Designing a nanobody against YjcQ

How does a binder grip a surface where charged side chains, which are comfortable in water, lie among hydrophobic ones that favor burial? This site on YjcQ, a protein from Bacillota, poses that problem with a basic helix, an acidic loop and scattered nonpolar groups. Every structure here is computed, and every binding outcome is inferred from those structures rather than measured.

The target sequence is: MNDNFKCIYKILRTLEKAMDCPEFDLAQIDHNTLEISKERWARYLEMMADIGYIKGIRVYEDVTGGTVVDNQGIRITLKGLEYLSENTIMQRMYKTAKGIKEITPGL

The starting nanobody is: EVQLVESGGGQVETGGSLRLSCQASGSTDKIAFEAWFRQRPGKEREFVATIFLKTGRTTYGSSVKGRFTISRDNAKSTVYLQMNSLKPEDTAVYYCYAATFDDESWGQGTQVTVSS

The two are predicted to dock like this:
């Protein structure tokens, strides 16, 4: 899984874990927390919203030309949940094919 | 990885108060949010409260809003649930929860019993 999809996966997984919360605090998945540029972060959110993996956010340019991410109640959709399900299966198969070894505790 | 240990459960009368504690250990710097859930007898586990660690912002389930308060002592990596004006329907096993980007952790649960 490349760095783009690792970041997208982290965003969607965190939103999935927060599904029981009435609202989600976007600061927990902001560009500083994800260790990426603000522009890259905004692109990920915009792309995921455009294809329907998330909703409740809007990305636009303000009057100064700066990128704004407007949190209107960010949440994961059923389509985003389907992506996570398929990506988890694919990631496990990828790790197995590369021979990635789990550490066996206590032996 | 994060380990969670709850304490503070017990029996209390209707209208009483109780404070639950949840101490986190391990990779606590990776936690995005912590929460309390509860499971009433014969019911599925339900959301109670969340605290978001970066901002301190909190949210509550509708059945406990105004009566319960979640808070955190960052120095002790400990989350609290102050439960006031307790009702018999608050009787449940209360579970502490922590979420990171990659993982989630659950405590073993602590029993709260509210008697009439």
């Amino acid at each position: 899984m490349n760095d783009n999809f690792k970041c997208i996966y982290k965003i969607l997984r965190t939103l999935e874990k927060a599904m029981d919360c009435p609202e989600f605090d976007l600061a927990q998945i902001d560009h500083n927390t994800l260790e990426i540029s603000k522009e890259r972060w905004a692109r990920y959110l915009e792309m995921m919203a455009d294809i329907g993996y998330i909703k409740g956010i809007r990305v636009y340019e303000d009057v100064t030309g700066g990128t704004v991410v407007d949190n209107q109640g960010i949440r994961i959709t059923l389509k985003g949940l389907e992506y996570l399900s398929e990506n988890t299966i694919m990631q496990r198969m990828y790790k197995t094919a590369k021979g990635i070894k789990e550490i066996t505790p206590g032996l | 990885e994060v380990q969670l240990v709850e304490s503070g459960g017990g029996q209390v009368e209707t209208g009483g108060s109780l404070r639950l504690s949840c101490q986190a250990s391990g990779s606590t710097d990776k936690i995005a949010f912590e929460a309390w859930f509860r499971q009433r007898p014969g019911k599925e586990r339900e959301f109670v409260a969340t605290i978001f660690l970066k901002t301190g912002r909190t949210t509550y389930g509708s059945s406990v809003k105004g009566r319960f308060t979640i808070s955190r002592d960052n120095a002790k990596s400990t989350v609290y649930l102050q439960m006031n004006s307790l009702k018999p329907e608050d009787t449940a096993v209360y579970y502490c929860y922590a979420a990171t980007f990659d993982d989630e952790s659950w405590g073993q649960g602590t029993q709260v019993t509210v008697s009439s």

Residues are numbered sequentially along each chain, without an antibody numbering scheme. Target residues are always marked as such, and all others belong to the binder, whose three binding loops are CDR1, CDR2 and CDR3. Each variant is made from the parent sequence, meaning the best design so far.

T55 in CDR2 rests against target D25 and hydrogen-bonds to it, while Y97 and E104 in CDR3 graze target K17. Does T55→H/Y97→Q/E104→W strengthen the binder's hold? No, predicted binding gets far weaker. No reliable bound arrangement emerges, so the loss cannot be traced to any one edit.

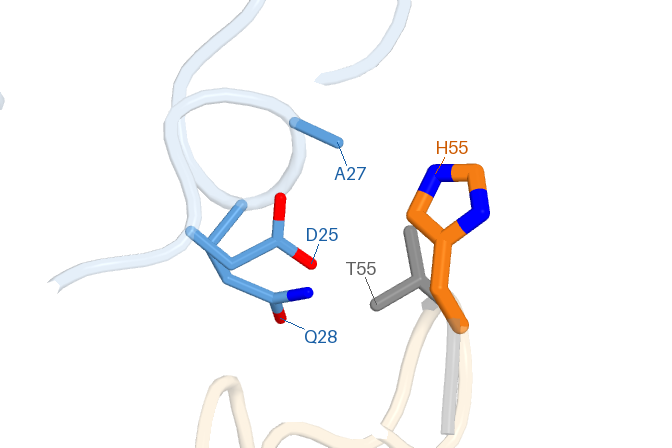
T55→H near target D25, A27 and Q28, with the old side chain gray, the new one orange and target residues blue. Only one of the repeated predictions is pictured each time, with dashes for its possible hydrogen bonds; a bond that most other predictions lack is treated as absent in the text.

R57 in CDR2 only brushes target D25. What is the predicted effect of R57→K? Positive, and this variant becomes the parent sequence. K57 lies against target D25 and forms a salt bridge with it, although T59 loses contact with target E23. The shorter lysine may suit the space beside this acidic loop better than arginine.

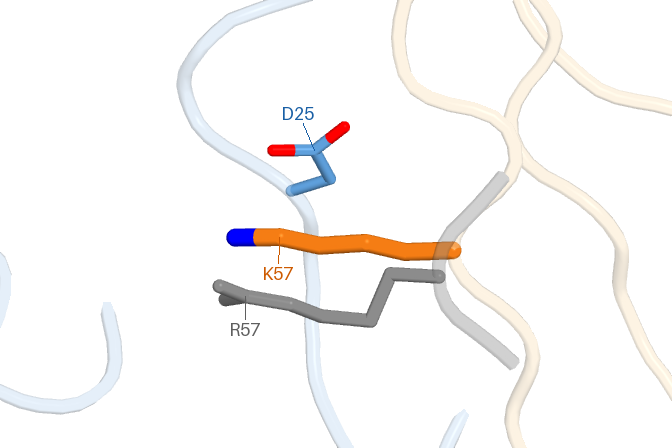
R57→K beside target D25.

L53 in CDR2 grazes target Q28. In CDR3, A99 rests on target K17, and D103 makes a backbone hydrogen bond to that lysine. What would you expect from L53→S/A99→V/D103→N? Expect stronger binding, and all three edits carry forward. S53 hydrogen-bonds to target Q28, while V99 and E104 both lie against target K17. The backbone bonds of positions 100, 101 and 103 switch from target K17 to target R13. CDR3 may be better seated, but no single edit can take the credit.

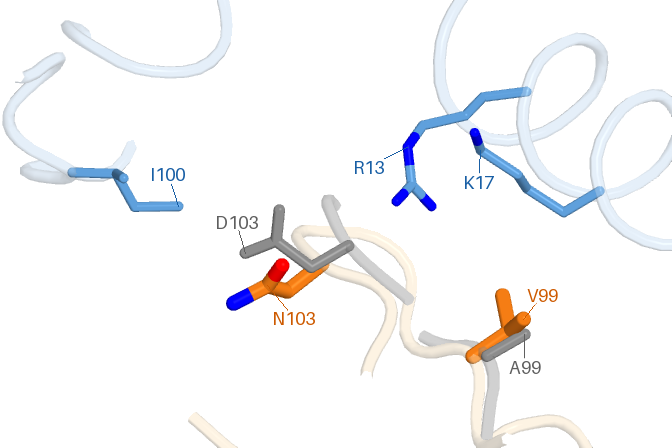
A99→V/D103→N near target R13, K17 and I100.

F101 in CDR3 nestles among target K10, I29, T33 and L34, with a backbone hydrogen bond to target R13. Does F101→W tighten the grip? No, predicted binding falls sharply, and the binder can no longer be placed with confidence. Tryptophan's double ring is probably too large for this pocket.

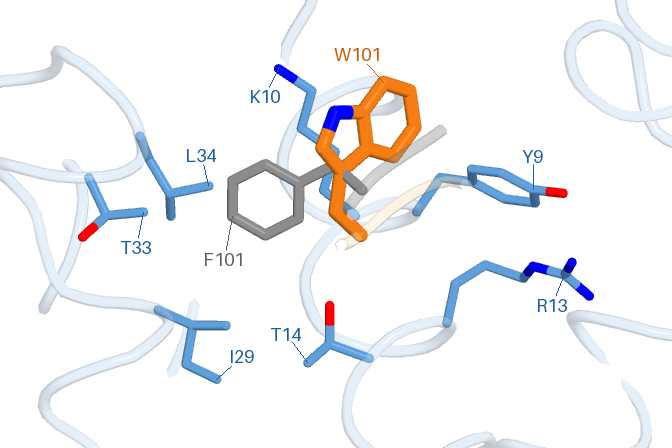
F101→W among target K10, R13, I29, T33 and L34.

A32 in CDR1 hardly reaches target Q28. What is the effect of A32→N on modelled binding? Positive, so the edit joins the parent sequence. N32 hydrogen-bonds to the backbone of target Q28. Reaching further than alanine may help, though this does not prove that the bond itself matters.

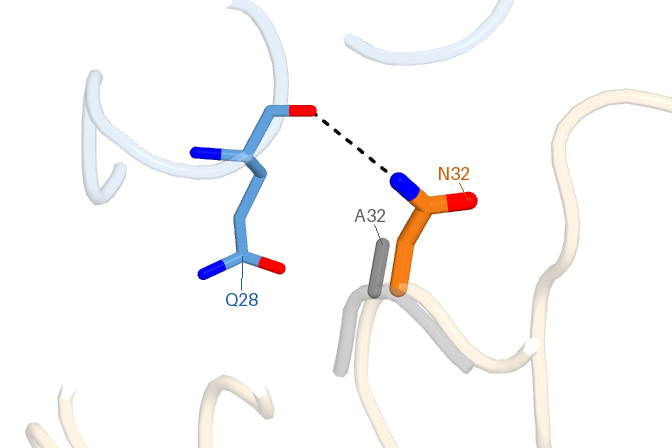
A32→N beside target Q28.

In this parent sequence, K57 forms its salt bridge with target E23, Y97 skims target K17, and D102 in CDR3 hydrogen-bonds to target Y94 and leans on target I100. What would you expect from K57→Q/Y97→M/D102→E? Expect roughly unchanged binding, so the parent sequence stays. Q57 hydrogen-bonds to target E23, M97 has no lasting contact, and E102 only brushes target K10 and R13, while T59 gains target C21. Unless the edits offset each other, neither the salt bridge nor the D102 contacts seem essential.

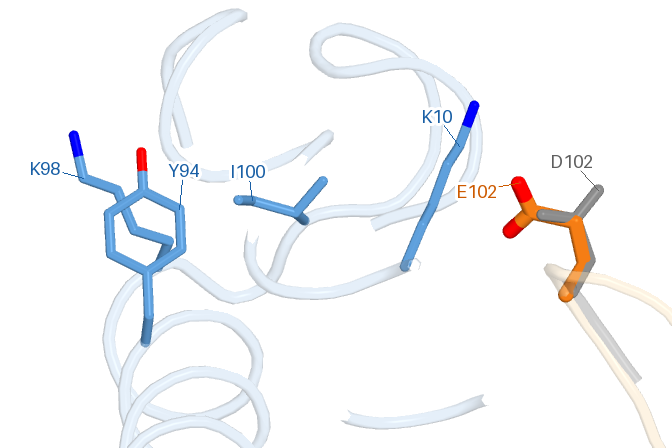
D102→E near target K10, Y94, K98 and I100.

N103 makes a backbone hydrogen bond to target R13. Does the reversal N103→D strengthen binding? No, predicted binding stays roughly where it was, and N103 is kept. The bond survives, as a main-chain interaction readily can. The earlier three-edit gain therefore probably owes more to S53, V99 or both.

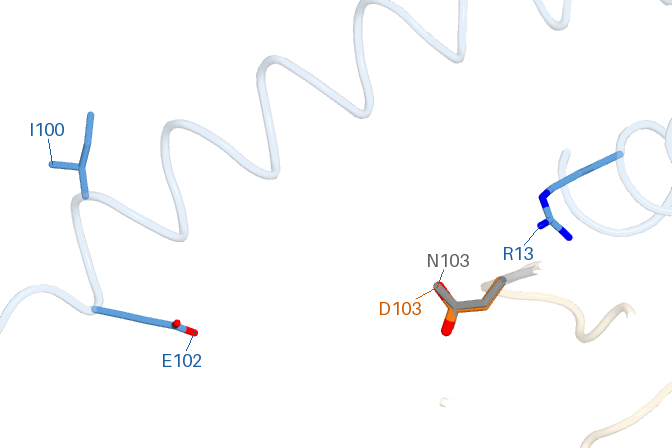
N103→D near target R13, I100 and E102.

Y97 has only a glancing contact with target K17. What is the computed effect of Y97→S? Neutral, and the edit is set aside. S97 finds no steady partner, suggesting that the ring adds little here. N32 also loses its bond to target Q28 without evident cost.

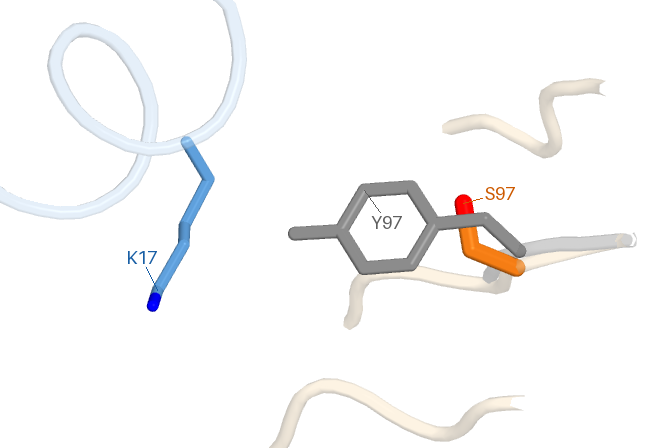
Y97→S near target K17.

In the parent sequence, N32 still bonds to the backbone of target Q28. What would you expect from N32→I? Expect much the same binding, so N32 remains. I32 rests against target T14 and Q28. Nearby, S53 loses its hydrogen bond, K57 meets target D25, and K54 trades packing on target Q28 and T33 for a salt bridge to target D30 and a hydrogen bond to target T33. These exchanges appear to balance.

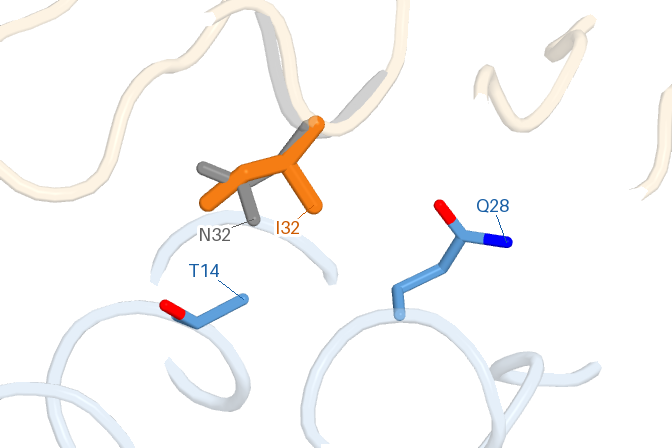
N32→I beside target T14 and Q28.

F101 sits in the pocket formed by target K10, I29, T33 and L34. Does F101→I improve the hold? No, modelled binding gets much weaker. I101 keeps target K10 and L34 and the backbone bond, but loses target I29 and T33. New contacts from N32, F33 and K54 do not compensate. This shorter side chain, branched close to the backbone, probably fills the pocket poorly.

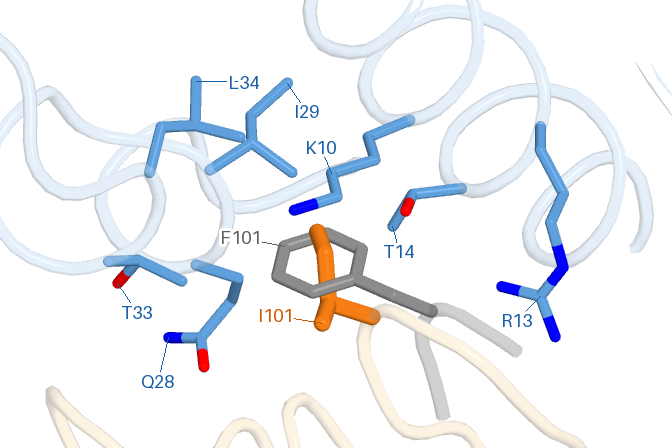
F101→I among target K10, R13, I29, T33 and L34.

T55 touches target D25 and hydrogen-bonds to it. What is the predicted effect of T55→D? Neutral, and T55 stays. D55 puts a second negative charge beside target D25, and S53 loses its bond to target Q28. However, K57 gains a salt bridge to target D25, which may offset the repulsion.

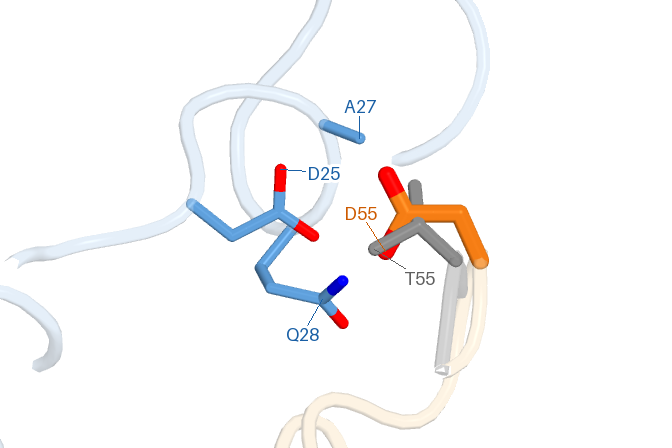
T55→D near target D25, A27 and Q28.

F52 in CDR2 lies across target F24, D25 and Q28. T100 in CDR3 makes a backbone bond to target R13, and F101 occupies its pocket. What would you expect from F52→L/T100→R/F101→I? Expect far weaker binding. There is no trustworthy model of the complex to inspect. F101→I is damaging alone and could explain the loss, leaving the other edits unjudged.

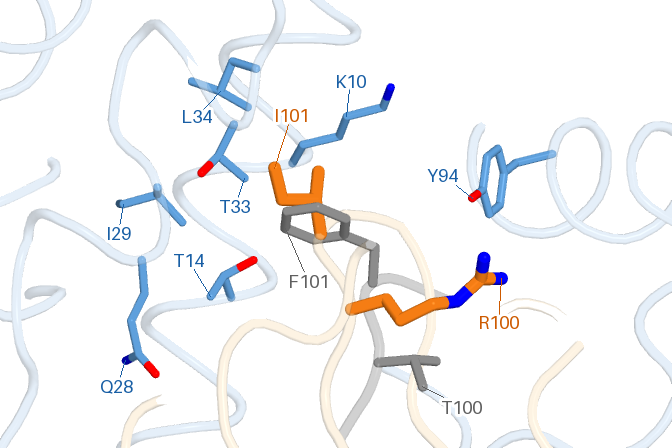
T100→R/F101→I near target K10, T33, L34 and Y94.

The ring of F101 contacts target K10, I29, T33 and L34. Does F101→S strengthen binding? No, the prediction is far worse. S101 retains only target K10 and the backbone bond to target R13, and N32 loses its hydrogen bond. A small polar side chain presumably leaves the hydrophobic pocket mostly empty.

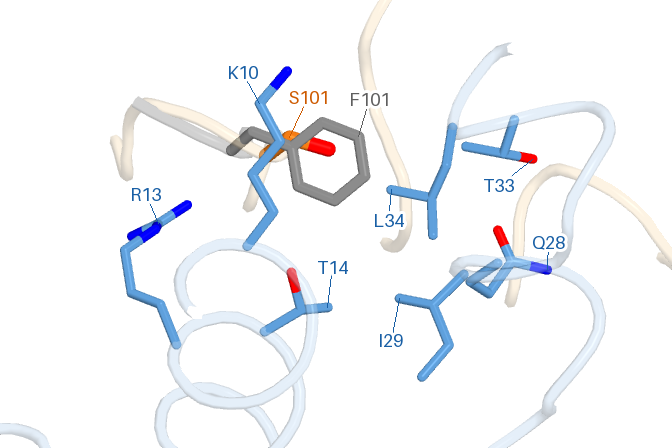
F101→S among target K10, R13, I29, T33 and L34.

F52 covers target F24, D25 and Q28. What is the modelled effect of F52→Y? Neutral, so F52 is retained. Tyrosine covers the same residues, and K57 gains a hydrogen bond to the backbone of target E23. The shared ring seems to do the work, with room for a hydroxyl.

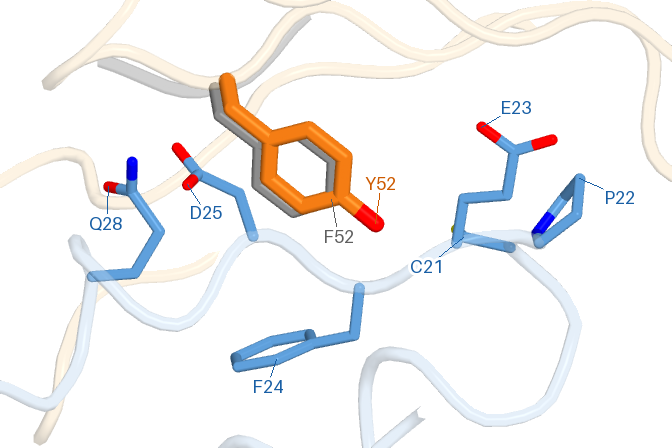
F52→Y near target E23, F24, D25 and Q28.

Beside F101 in its pocket, D102 contacts target Y94 and I100, and E104 forms a salt bridge with target K17. What would you expect from F101→L/D102→R/E104→K? Expect much weaker binding. L101 holds only target T33 and L34. R102 makes a backbone bond to target K17 but sits near the like charge of target K10, and K104 touches target K17 with no salt bridge. Contacts also shift around N32, F33, F47 and T50. Adding positive charge against a basic helix is a plausible cause, though it is not tested alone.

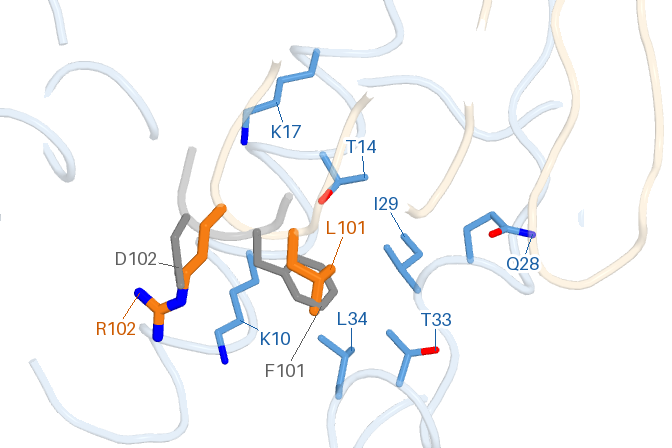
F101→L/D102→R near target K10, K17, T33 and L34.

K54 in CDR2 stretches along target A27, Q28 and T33. Does K54→P give a firmer hold? No, computed binding drops steeply. P54 reaches only target A27, and both N32 and S53 lose their bonds to target Q28, although F52 gains target C21. Proline's restricted backbone probably distorts the loop, and its ring lacks lysine's reach.

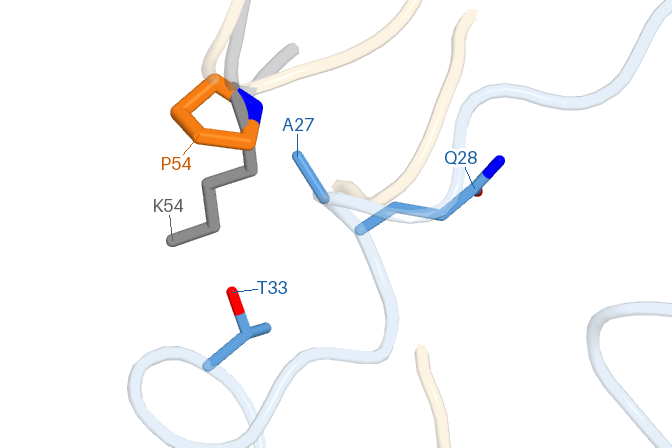
K54→P beside target A27, Q28 and T33.

N32 bonds to the backbone of target Q28, F101 fills its pocket, and N103 makes a backbone bond to target R13. What is the predicted effect of N32→L/F101→L/N103→D? Neutral, and the parent sequence stands. L32 rests on target Q28, L101 contacts target K10, T33 and L34, and the backbone bonds to target R13 persist. F33 gains target F24, while S53 and K54 rearrange their contacts. Leucine may span the pocket better than isoleucine, or the accompanying edits may compensate. This adds suspicion to the charge reversals in the earlier L101 variant.

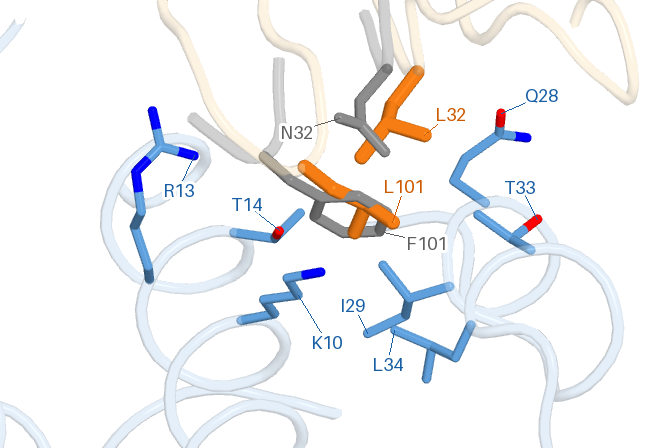
N32→L/F101→L near target K10, Q28, T33 and L34.

The side chain of N32 hydrogen-bonds to the main chain of target Q28. What would you expect from N32→S? Expect little change in binding, and the edit is not kept. S32 scarcely reaches target Q28, so the contacts do not fully explain asparagine's earlier advantage over alanine.

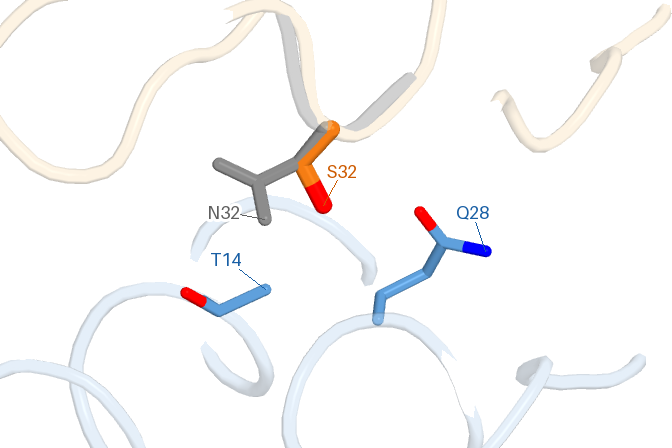
N32→S beside target T14 and Q28.

The best design overall carries A32→N/L53→S/R57→K/A99→V/D103→N. It has a confidently modelled interface and is predicted to bind far better than the starting nanobody.

Its sequence is: EVQLVESGGGQVETGGSLRLSCQASGSTDKINFEAWFRQRPGKEREFVATIFSKTGKTTYGSSVKGRFTISRDNAKSTVYLQMNSLKPEDTAVYYCYAVTFDNESWGQGTQVTVSS

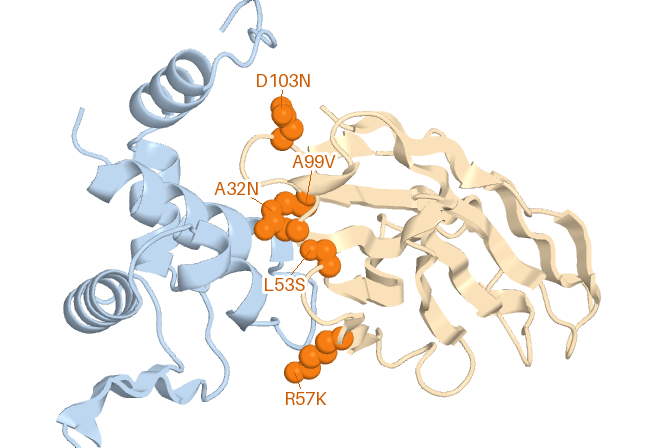
The final complex, with the target pale blue, the binder pale orange and side chains that differ from the start as orange spheres.

The predictions favor a well-fitted hydrophobic side chain at position 101, spanning target K10, T33 and L34. Phenylalanine serves, and leucine is tolerated in one combination. Around it, the CDR3 backbone bonds to target R13, while V99 and E104 meet target K17. The target's acidic loop is covered by an aromatic ring at position 52 and by framework residues F37 and F47, with F33 on the adjoining helix, although those last three are untested.

Along CDR2, the predictions favor lysine over arginine at 57 and over proline at 54, and they favor serine at 53 in company with valine at 99. Position 32 does better with asparagine than alanine but accepts serine or isoleucine about equally, and positions 97 and 103 tolerate the single edits tried. The models argue against tryptophan, isoleucine or serine at 101, proline at 54 and, less certainly, positive charges at 102 and 104 facing the target's basic helix.